Designing a nanobody against an RRM domain of TIAR

How does a binder grip a beta sheet whose exposed aromatic rings lie among lysine and arginine side chains? Covering the rings can be favorable, but stripping water from nearby charges has a cost. That was the problem posed by this RNA recognition motif (RRM) of human nucleolysin TIAR. All the structures and binding effects described here were predicted by computation, and none was measured in a laboratory.

The target sequence was: CTVYCGGIASGLTDQLMRQTFSPFGQIMEIRVFPEKGYSFVRFSTHESAAHAIVSVNGTTIEGHVVKCYWGKE

The starting nanobody, 123 residues long, was: QLQLQESGPGLVKPSETLSLTCTVSGGSDSGGNYFWGWIRQPPGKGLEWIGHIFQGEATFYNPSLENRVTISVDTSKNQFSLKLSSVTAADTAVYYCAREDVDIGRGKETMVRGQGTLVTVSS

Predicted structure:
Amino acid sequence: CTVYCGGIASGLTDQLMRQTFSPFGQIMEIRVFPEKGYSFVRFSTHESAAHAIVSVNGTTIEGHVVKCYWGKE
Amino acid sequence: QLQLQESGPGLVKPSETLSLTCTVSGGSDSGGNYFWGWIRQPPGKGLEWIGHIFQGEATFYNPSLENRVTISVDTSKNQFSLKLSSVTAADTAVYYCAREDVDIGRGKETMVRGQGTLVTVSS
């Protein structure tokens, strides 16, 4: 249920991640690491996380092309 | 216990490619989220993140270096590497390799860093 989202070297905030990932399902937790440009987003279902990865990977967020991958709990 | 050791030339000529290898010994995968990465510290300045590779799969680089940097992994040799092309004097720094682990459930992060190797860019 966890999505790794990386490649956002500036402007990375909890709010940005909520705005980006909320369309795909209920978010249970977000952990943001702004100085390293990545975050983890945990959804309530595996299906929401899978849809989010496919939909967001390779898109541009805050001027950065992001990469999404499966994270671990 | 996990150990990281940087190796490579300590002197690189301008316009050439800086190439470093990090050899990993001891330790094992935690089964969690992990990163292999490179950081550097130019003389008299703070630490600068160069980039990392998440779980051997997804690479991300500092945007200021993105055009010139490549990080790769050779799992058969327990090594990962840095190549930084077209170097100038501004790239003179102590270079460190690192392993970072992130345990989301416990809210814990840890980092193990090598001792660092000075790379000087000079003609």
């Amino acid at each position: 249920c966890t999505v790794y989202c990386g490649g956002i070297a500036s402007g990375l905030t909890d709010q940005l991640m909520r705005q980006t990932f909320s369309p795909f399902g209920q978010i249970m937790e977000i952990r943001v690491f702004p100085e390293k440009g990545y975050s983890f987003v945990r959804f309530s279902t595996h299906e929401s996380a899978a849809h989010a990865i496919v939909s967001v990977n390779g898109t541009t967020i805050e001027g950065h092309v992001v990469k999404c991958y499966w994270g671990k709990e | 216990q996990l150990q990281l050791q940087e190796s490579g030339p300590g002197l690189v000529k301008p316009s050439e490619t800086l190439s470093l290898t990090c050899t990993v010994s001891g330790g094992s995968d935690s089964g969690g989220n992990y990163f292999w990465g490179w950081i550097r510290q130019p003389p008299g300045k703070g630490l600068e993140w160069i980039g990392h590779i998440f779980q051997g799969e997804a690479t991300f680089y500092n945007p200021s270096l993105e055009n010139r940097v490549t990080i790769s992994v050779d799992t058969s040799k327990n090594q990962f590497s840095l190549k930084l092309s077209s170097v100038t004097a501004a790239d003179t720094a102590v270079y460190y390799c690192a392993r970072e682990d992130v345990d989301i459930g416990r809210g814990k992060e840890t980092m193990v860093r090598g001792q660092g190797t000075l790379v000087t860019v000079s003609s």

Residues are numbered sequentially along each chain, not by an antibody convention. Each design was made from the best one so far, the incumbent, and compared with it.

The first design carried Gly32Phe in CDR1, and it ranked about level with the start. Neither nanobody could be placed reliably on the target, so there were no contacts to compare. Glycine stayed.

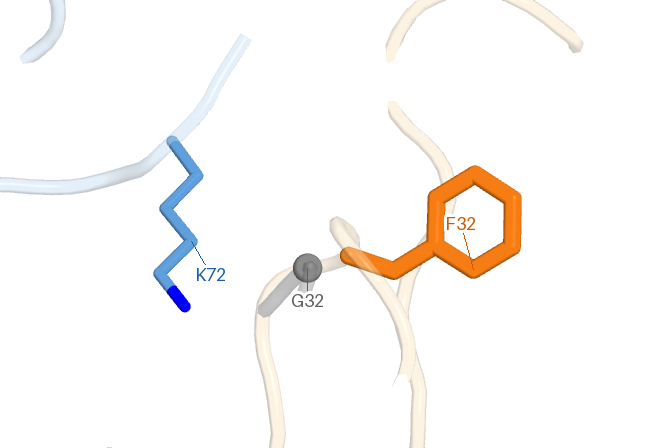
Gly32Phe is shown with target Lys72, with the old side chain in gray, the new one in orange and target residues in blue. The close-ups each come from a single predicted structure, whose polar contacts are dashed; the text counts only contacts that most of the models share.

Phe60Thr, in CDR2, ranked higher and became the incumbent. A credible complex appeared, in which Thr60 lay against target Gly7 and hydrogen-bonded to its backbone. A small hydroxyl-bearing side chain probably suited this loop backbone better than a bulky ring that could offer no such bond.

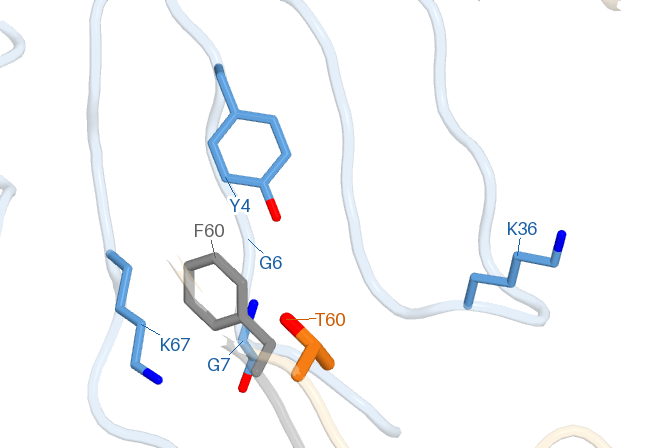
Phe60Thr is shown with target Tyr4, Gly6, Gly7, Lys36 and Lys67.

With Glu57Asn, also in CDR2, predicted affinity was essentially unchanged. Both side chains rested on target Tyr69, which suggested that this contact did not need a negative charge. The incumbent kept its glutamate.

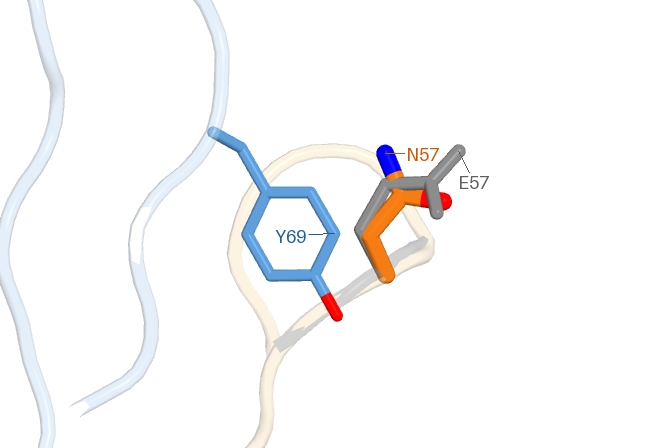
Glu57Asn is shown with target Tyr69.

Ile104Leu + Gly107Val, in CDR3, ranked higher, and both mutations were carried forward. Ile104 had contacted target Phe40, whereas leucine also reached Phe33 and Arg31 and made a backbone hydrogen bond to that arginine. Val107 settled against the same arginine, which glycine had only grazed. Elsewhere, binder Gln55 gained target Tyr69, while binder Ala58 left Lys67 and Tyr69 and binder Val102 left Phe40. Better coverage of the rings and the arginine's hydrocarbon stem may have outweighed those losses, though neither mutation was tested alone.

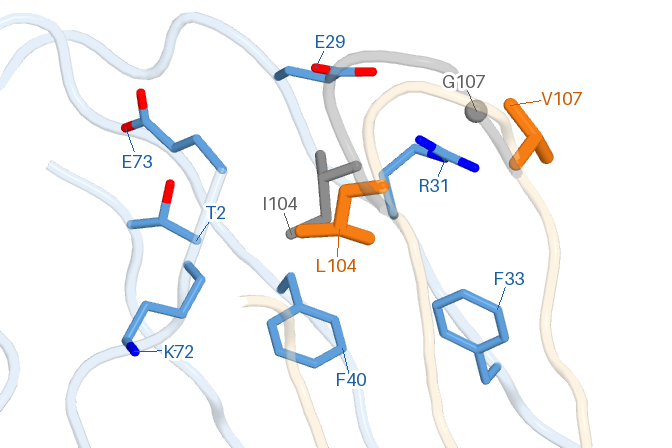
Ile104Leu + Gly107Val is shown with target residues including Arg31, Phe33 and Phe40.

Glu57Trp ranked lower and was dropped. Tryptophan met target Tyr69 as glutamate had, but binder Gln55 lost its contact with that ring. The large indole may have crowded its neighbor without finding a new partner.

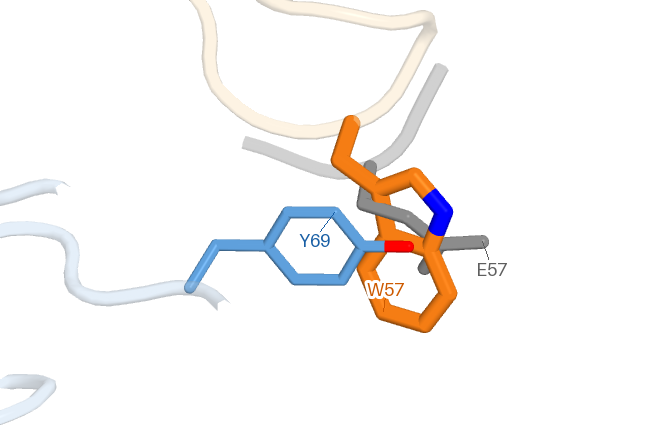
Glu57Trp is shown with target Tyr69.

For Glu109Ser, in CDR3, predicted affinity was higher, making this the incumbent. Glutamate had only brushed target Phe33, and serine made similarly faint contact with Phe33, Lys36 and Tyr38. The clearer changes were indirect: binder Val102 regained target Phe40 and binder Val107 reached Phe33, although binder Thr60 no longer nestled against Gly7. The smaller residue perhaps let CDR3 sit closer to the aromatic surface.

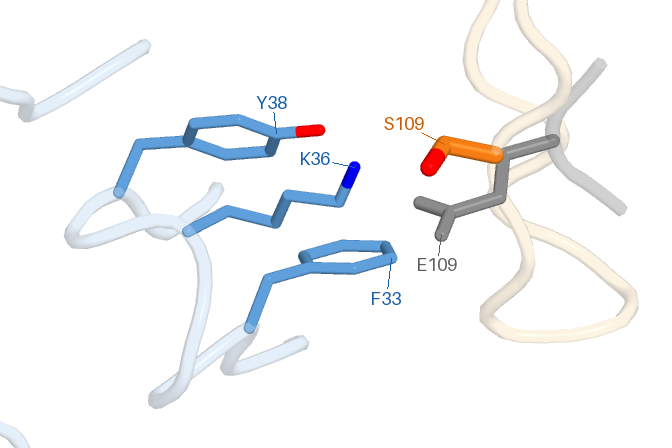
Glu109Ser is shown with target Phe33, Lys36 and Tyr38.

Phe35Ile + Glu57Arg ranked far lower, and the incumbent stood. In CDR1, Phe35 had covered target Tyr4 and Tyr38, while Glu57 had lain on Tyr69. The mutant had no dependable bound arrangement. Removing a ring or adding positive charge near a lysine-bearing surface could each have hurt, and this design could not separate them.

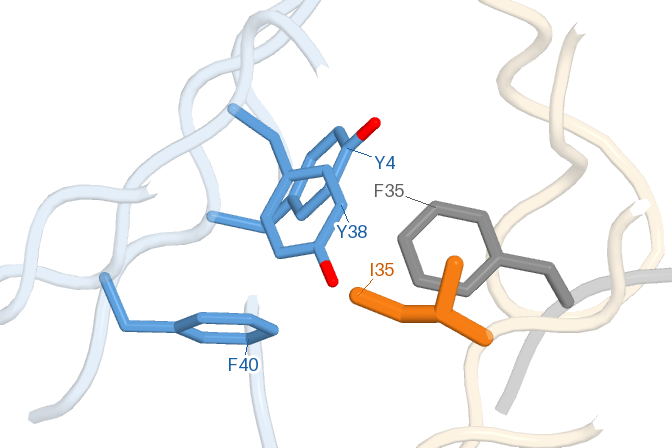
Phe35Ile is shown with target Tyr4, Tyr38 and Phe40.

Phe35Ile + Gln55His gave a much lower predicted affinity and was discarded. Ile35 contacted target Tyr38 and Phe40 but left Tyr4, and His55 traded glutamine's contact with Tyr69 for a glancing one with Trp70. Binder Asn33 gained target Gly71, and binder Trp49 and His52 gained Lys36, but CDR3 loosened: Val102 lost target Tyr38, and Leu104 and Val107 lost Phe33. Both designs containing Ile35 had now fared badly, which implicated the missing ring without isolating it.

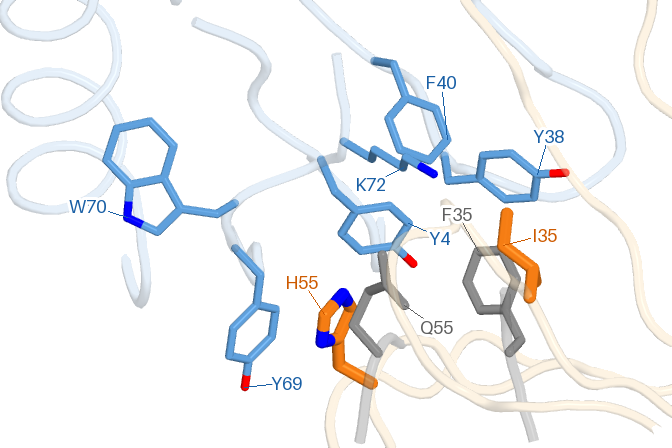
Phe35Ile + Gln55His is shown with target residues including Tyr4, Tyr38, Phe40, Tyr69 and Trp70.

Met111Glu, in CDR3, ranked far lower, so methionine remained. Neither residue touched the target consistently. Binder Glu100 gained packing against target Lys36 and binder Val107 lost Phe33, but these shifts did not readily explain so large a fall. Methionine may have supported the loop's own shape.

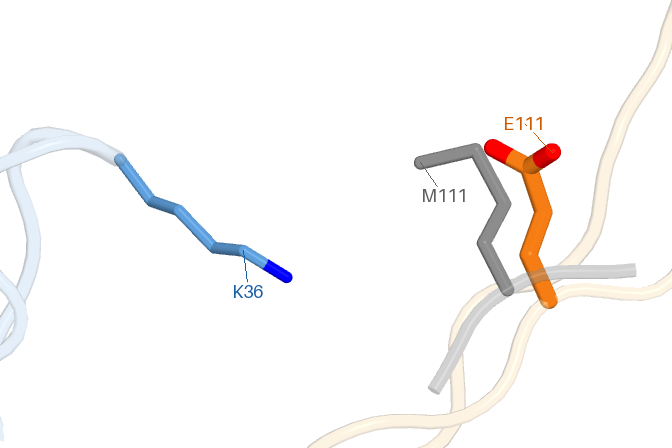
Met111Glu is shown with target Lys36.

With Glu57Pro, predicted affinity was far lower, and the mutation was rejected. Glutamate had leaned on target Tyr69, whereas the proline design could not be positioned with confidence. Proline restricts the backbone and lacks an amide hydrogen, so it plausibly distorted CDR2 where asparagine had been tolerated.

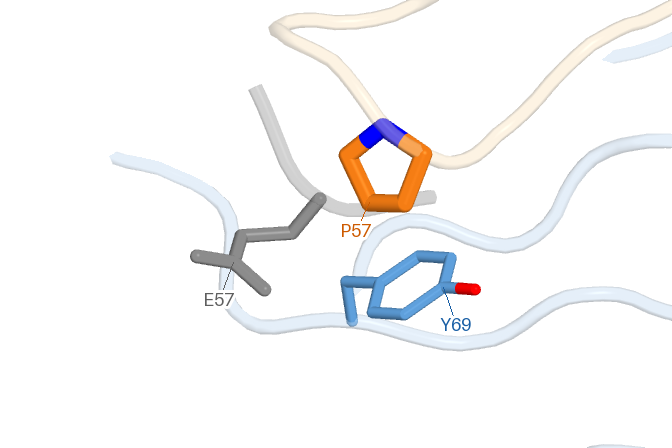
Glu57Pro is shown with target Tyr69.

Ala58Val + Gly105Ser ranked higher and took over as incumbent. In CDR2, Ala58 had been touching target Tyr4, while valine lay against Lys67 and Tyr69, and binder Gln55 gave up Tyr69. In CDR3, Ser105 just reached target Arg31, where glycine had made no lasting contact. Valine's branched hydrocarbon seemed suited to a lysine stem beside a ring, but the gain could be assigned only to the pair.

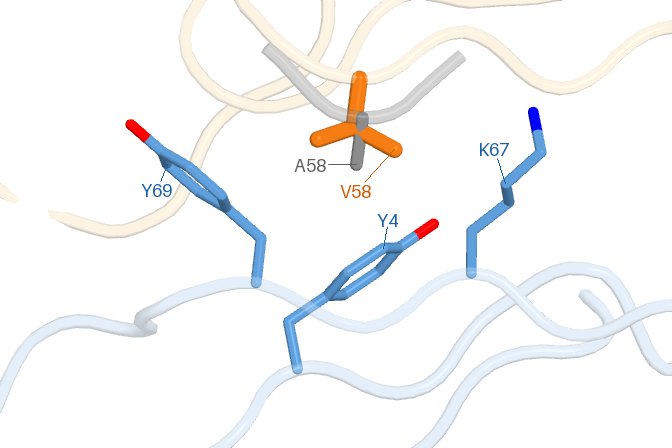
Ala58Val is shown with target Tyr4, Lys67 and Tyr69.

Phe54Ala, in CDR2, ranked far below the incumbent and was not kept. The phenyl ring had sat among target Tyr4, Phe40, Tyr69 and Gly71. With only a methyl group there, no convincing complex emerged, suggesting that the ring served as an anchor.

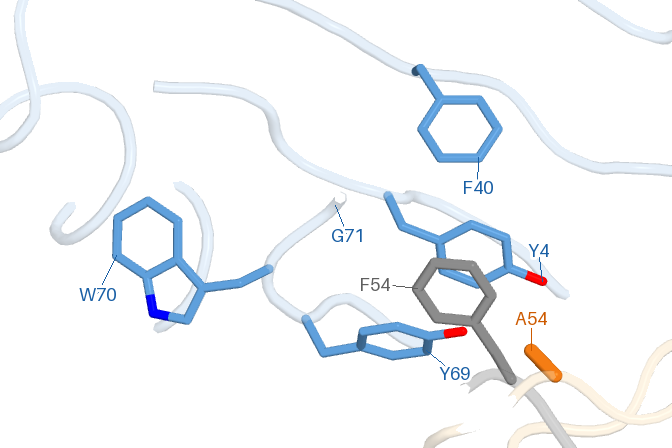
Phe54Ala is shown with target Tyr4, Phe40, Tyr69, Trp70 and Gly71.

Asn33Ile, in CDR1, lowered predicted affinity sharply, and asparagine stayed. Isoleucine preserved the packing against target Phe40 and Lys72 but lost the hydrogen bond to the Lys72 backbone. It probably covered a polar backbone group while offering it no partner.

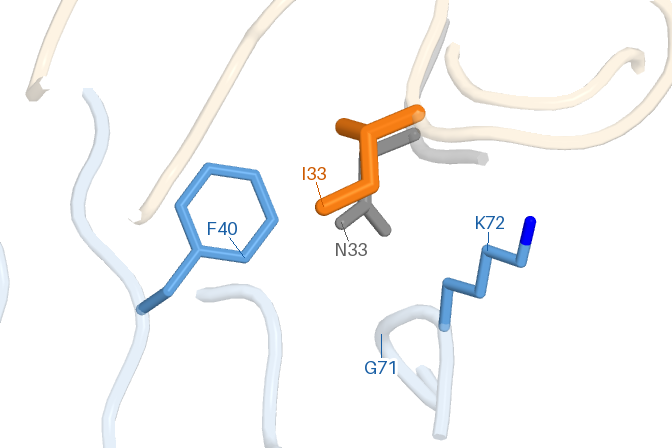
Asn33Ile is shown with target Phe40, Gly71 and Lys72.

Val102Phe, in CDR3, ranked much lower and was set aside. Valine had fitted among target Phe33, Tyr38 and Phe40. Phenylalanine lost Tyr38, and the hydrogen bond from binder Glu100 to that tyrosine also disappeared, although binder Gln55 regained Tyr69. The ring was apparently too bulky to preserve the arrangement around target Tyr38.

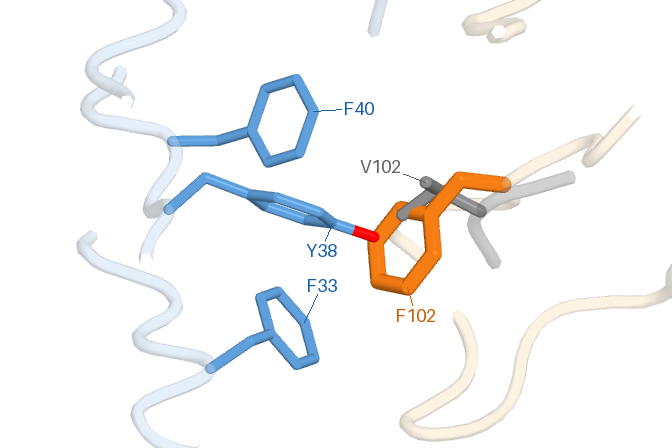
Val102Phe is shown with target Phe33, Tyr38 and Phe40.

For Phe54Trp + Glu57Gly, predicted affinity was far lower, leaving the incumbent in place. Tryptophan retained target Tyr4, Phe40 and Tyr69 and added a hydrogen bond to the Trp70 backbone, but lost Gly71. Gly57 gave up the contact with target Tyr69. Either the larger ring or a more flexible loop could have been responsible.

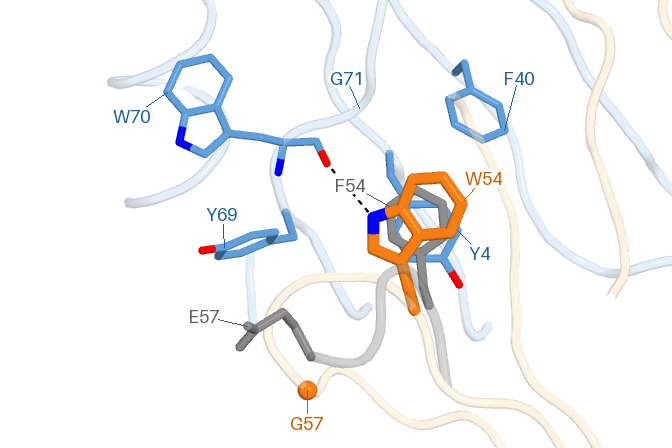
Phe54Trp + Glu57Gly is shown with target Tyr4, Phe40, Tyr69, Trp70 and Gly71.

Phe54Trp alone ranked far lower and was also dropped. The indole again exchanged contact with target Gly71 for the bond to the Trp70 backbone, and binder Asn33 lost target Phe40. Tryptophan was therefore enough to cause a large fall without Gly57. Together with the alanine result, this suggested a space sized for phenylalanine, where an added hydrogen bond could not repay a poorer fit.

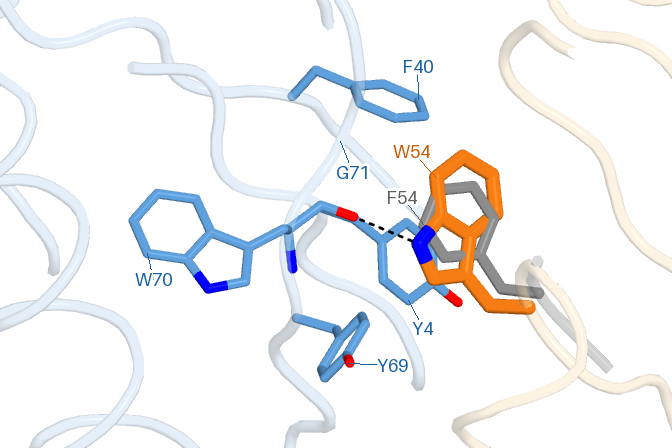
Phe54Trp is shown with target Tyr4, Phe40, Tyr69, Trp70 and Gly71.

The best design overall was Ala58Val + Phe60Thr + Ile104Leu + Gly105Ser + Gly107Val + Glu109Ser. It ranked far higher than the start, and its interface was predicted with confidence.

Its sequence was: QLQLQESGPGLVKPSETLSLTCTVSGGSDSGGNYFWGWIRQPPGKGLEWIGHIFQGEVTTYNPSLENRVTISVDTSKNQFSLKLSSVTAADTAVYYCAREDVDLSRVKSTMVRGQGTLVTVSS

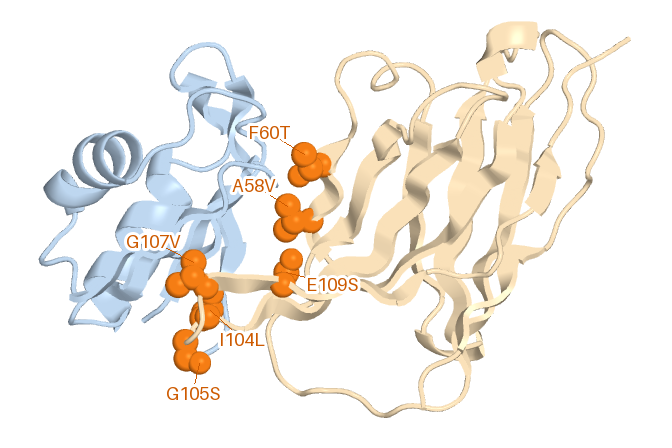
The whole final complex is shown with the target in pale blue, the binder in pale orange and the side chains that differ from the start as orange spheres.

What, then, did this target want from a binder? The predictions favored closely fitted hydrophobic side chains over its aromatic sheet. Binder Phe54 sat among target Tyr4, Phe40, Tyr69 and Gly71, and binder Phe35 spanned Tyr4 and Tyr38, with binder His52 also on Tyr38. In CDR3, the aliphatic Val102, Leu104 and Val107 together covered target Arg31, Phe33, Tyr38 and Phe40. In CDR2, Val58 met target Lys67 and Tyr69, and position 57 accepted glutamate or asparagine.

Around that core, the predictions favored polar partners and small residues at binder positions 60 and 109. Binder Asn33 hydrogen-bonded to the target's Lys72 backbone, and the backbone of binder Thr59 to target Lys67. Binder Glu100 bonded to target Tyr38 and formed a salt bridge with Lys36, which in the final model also hydrogen-bonded to binder Ser109.

The changes to avoid, by these predictions, were shrinking or enlarging binder Phe54, putting a ring at 102, placing tryptophan or proline at 57, making Asn33 hydrophobic, making Met111 acidic and, less certainly, removing the ring at 35. On this aromatic surface, predicted affinity appeared to depend more on fit and preserved hydrogen bonds than on added bulk.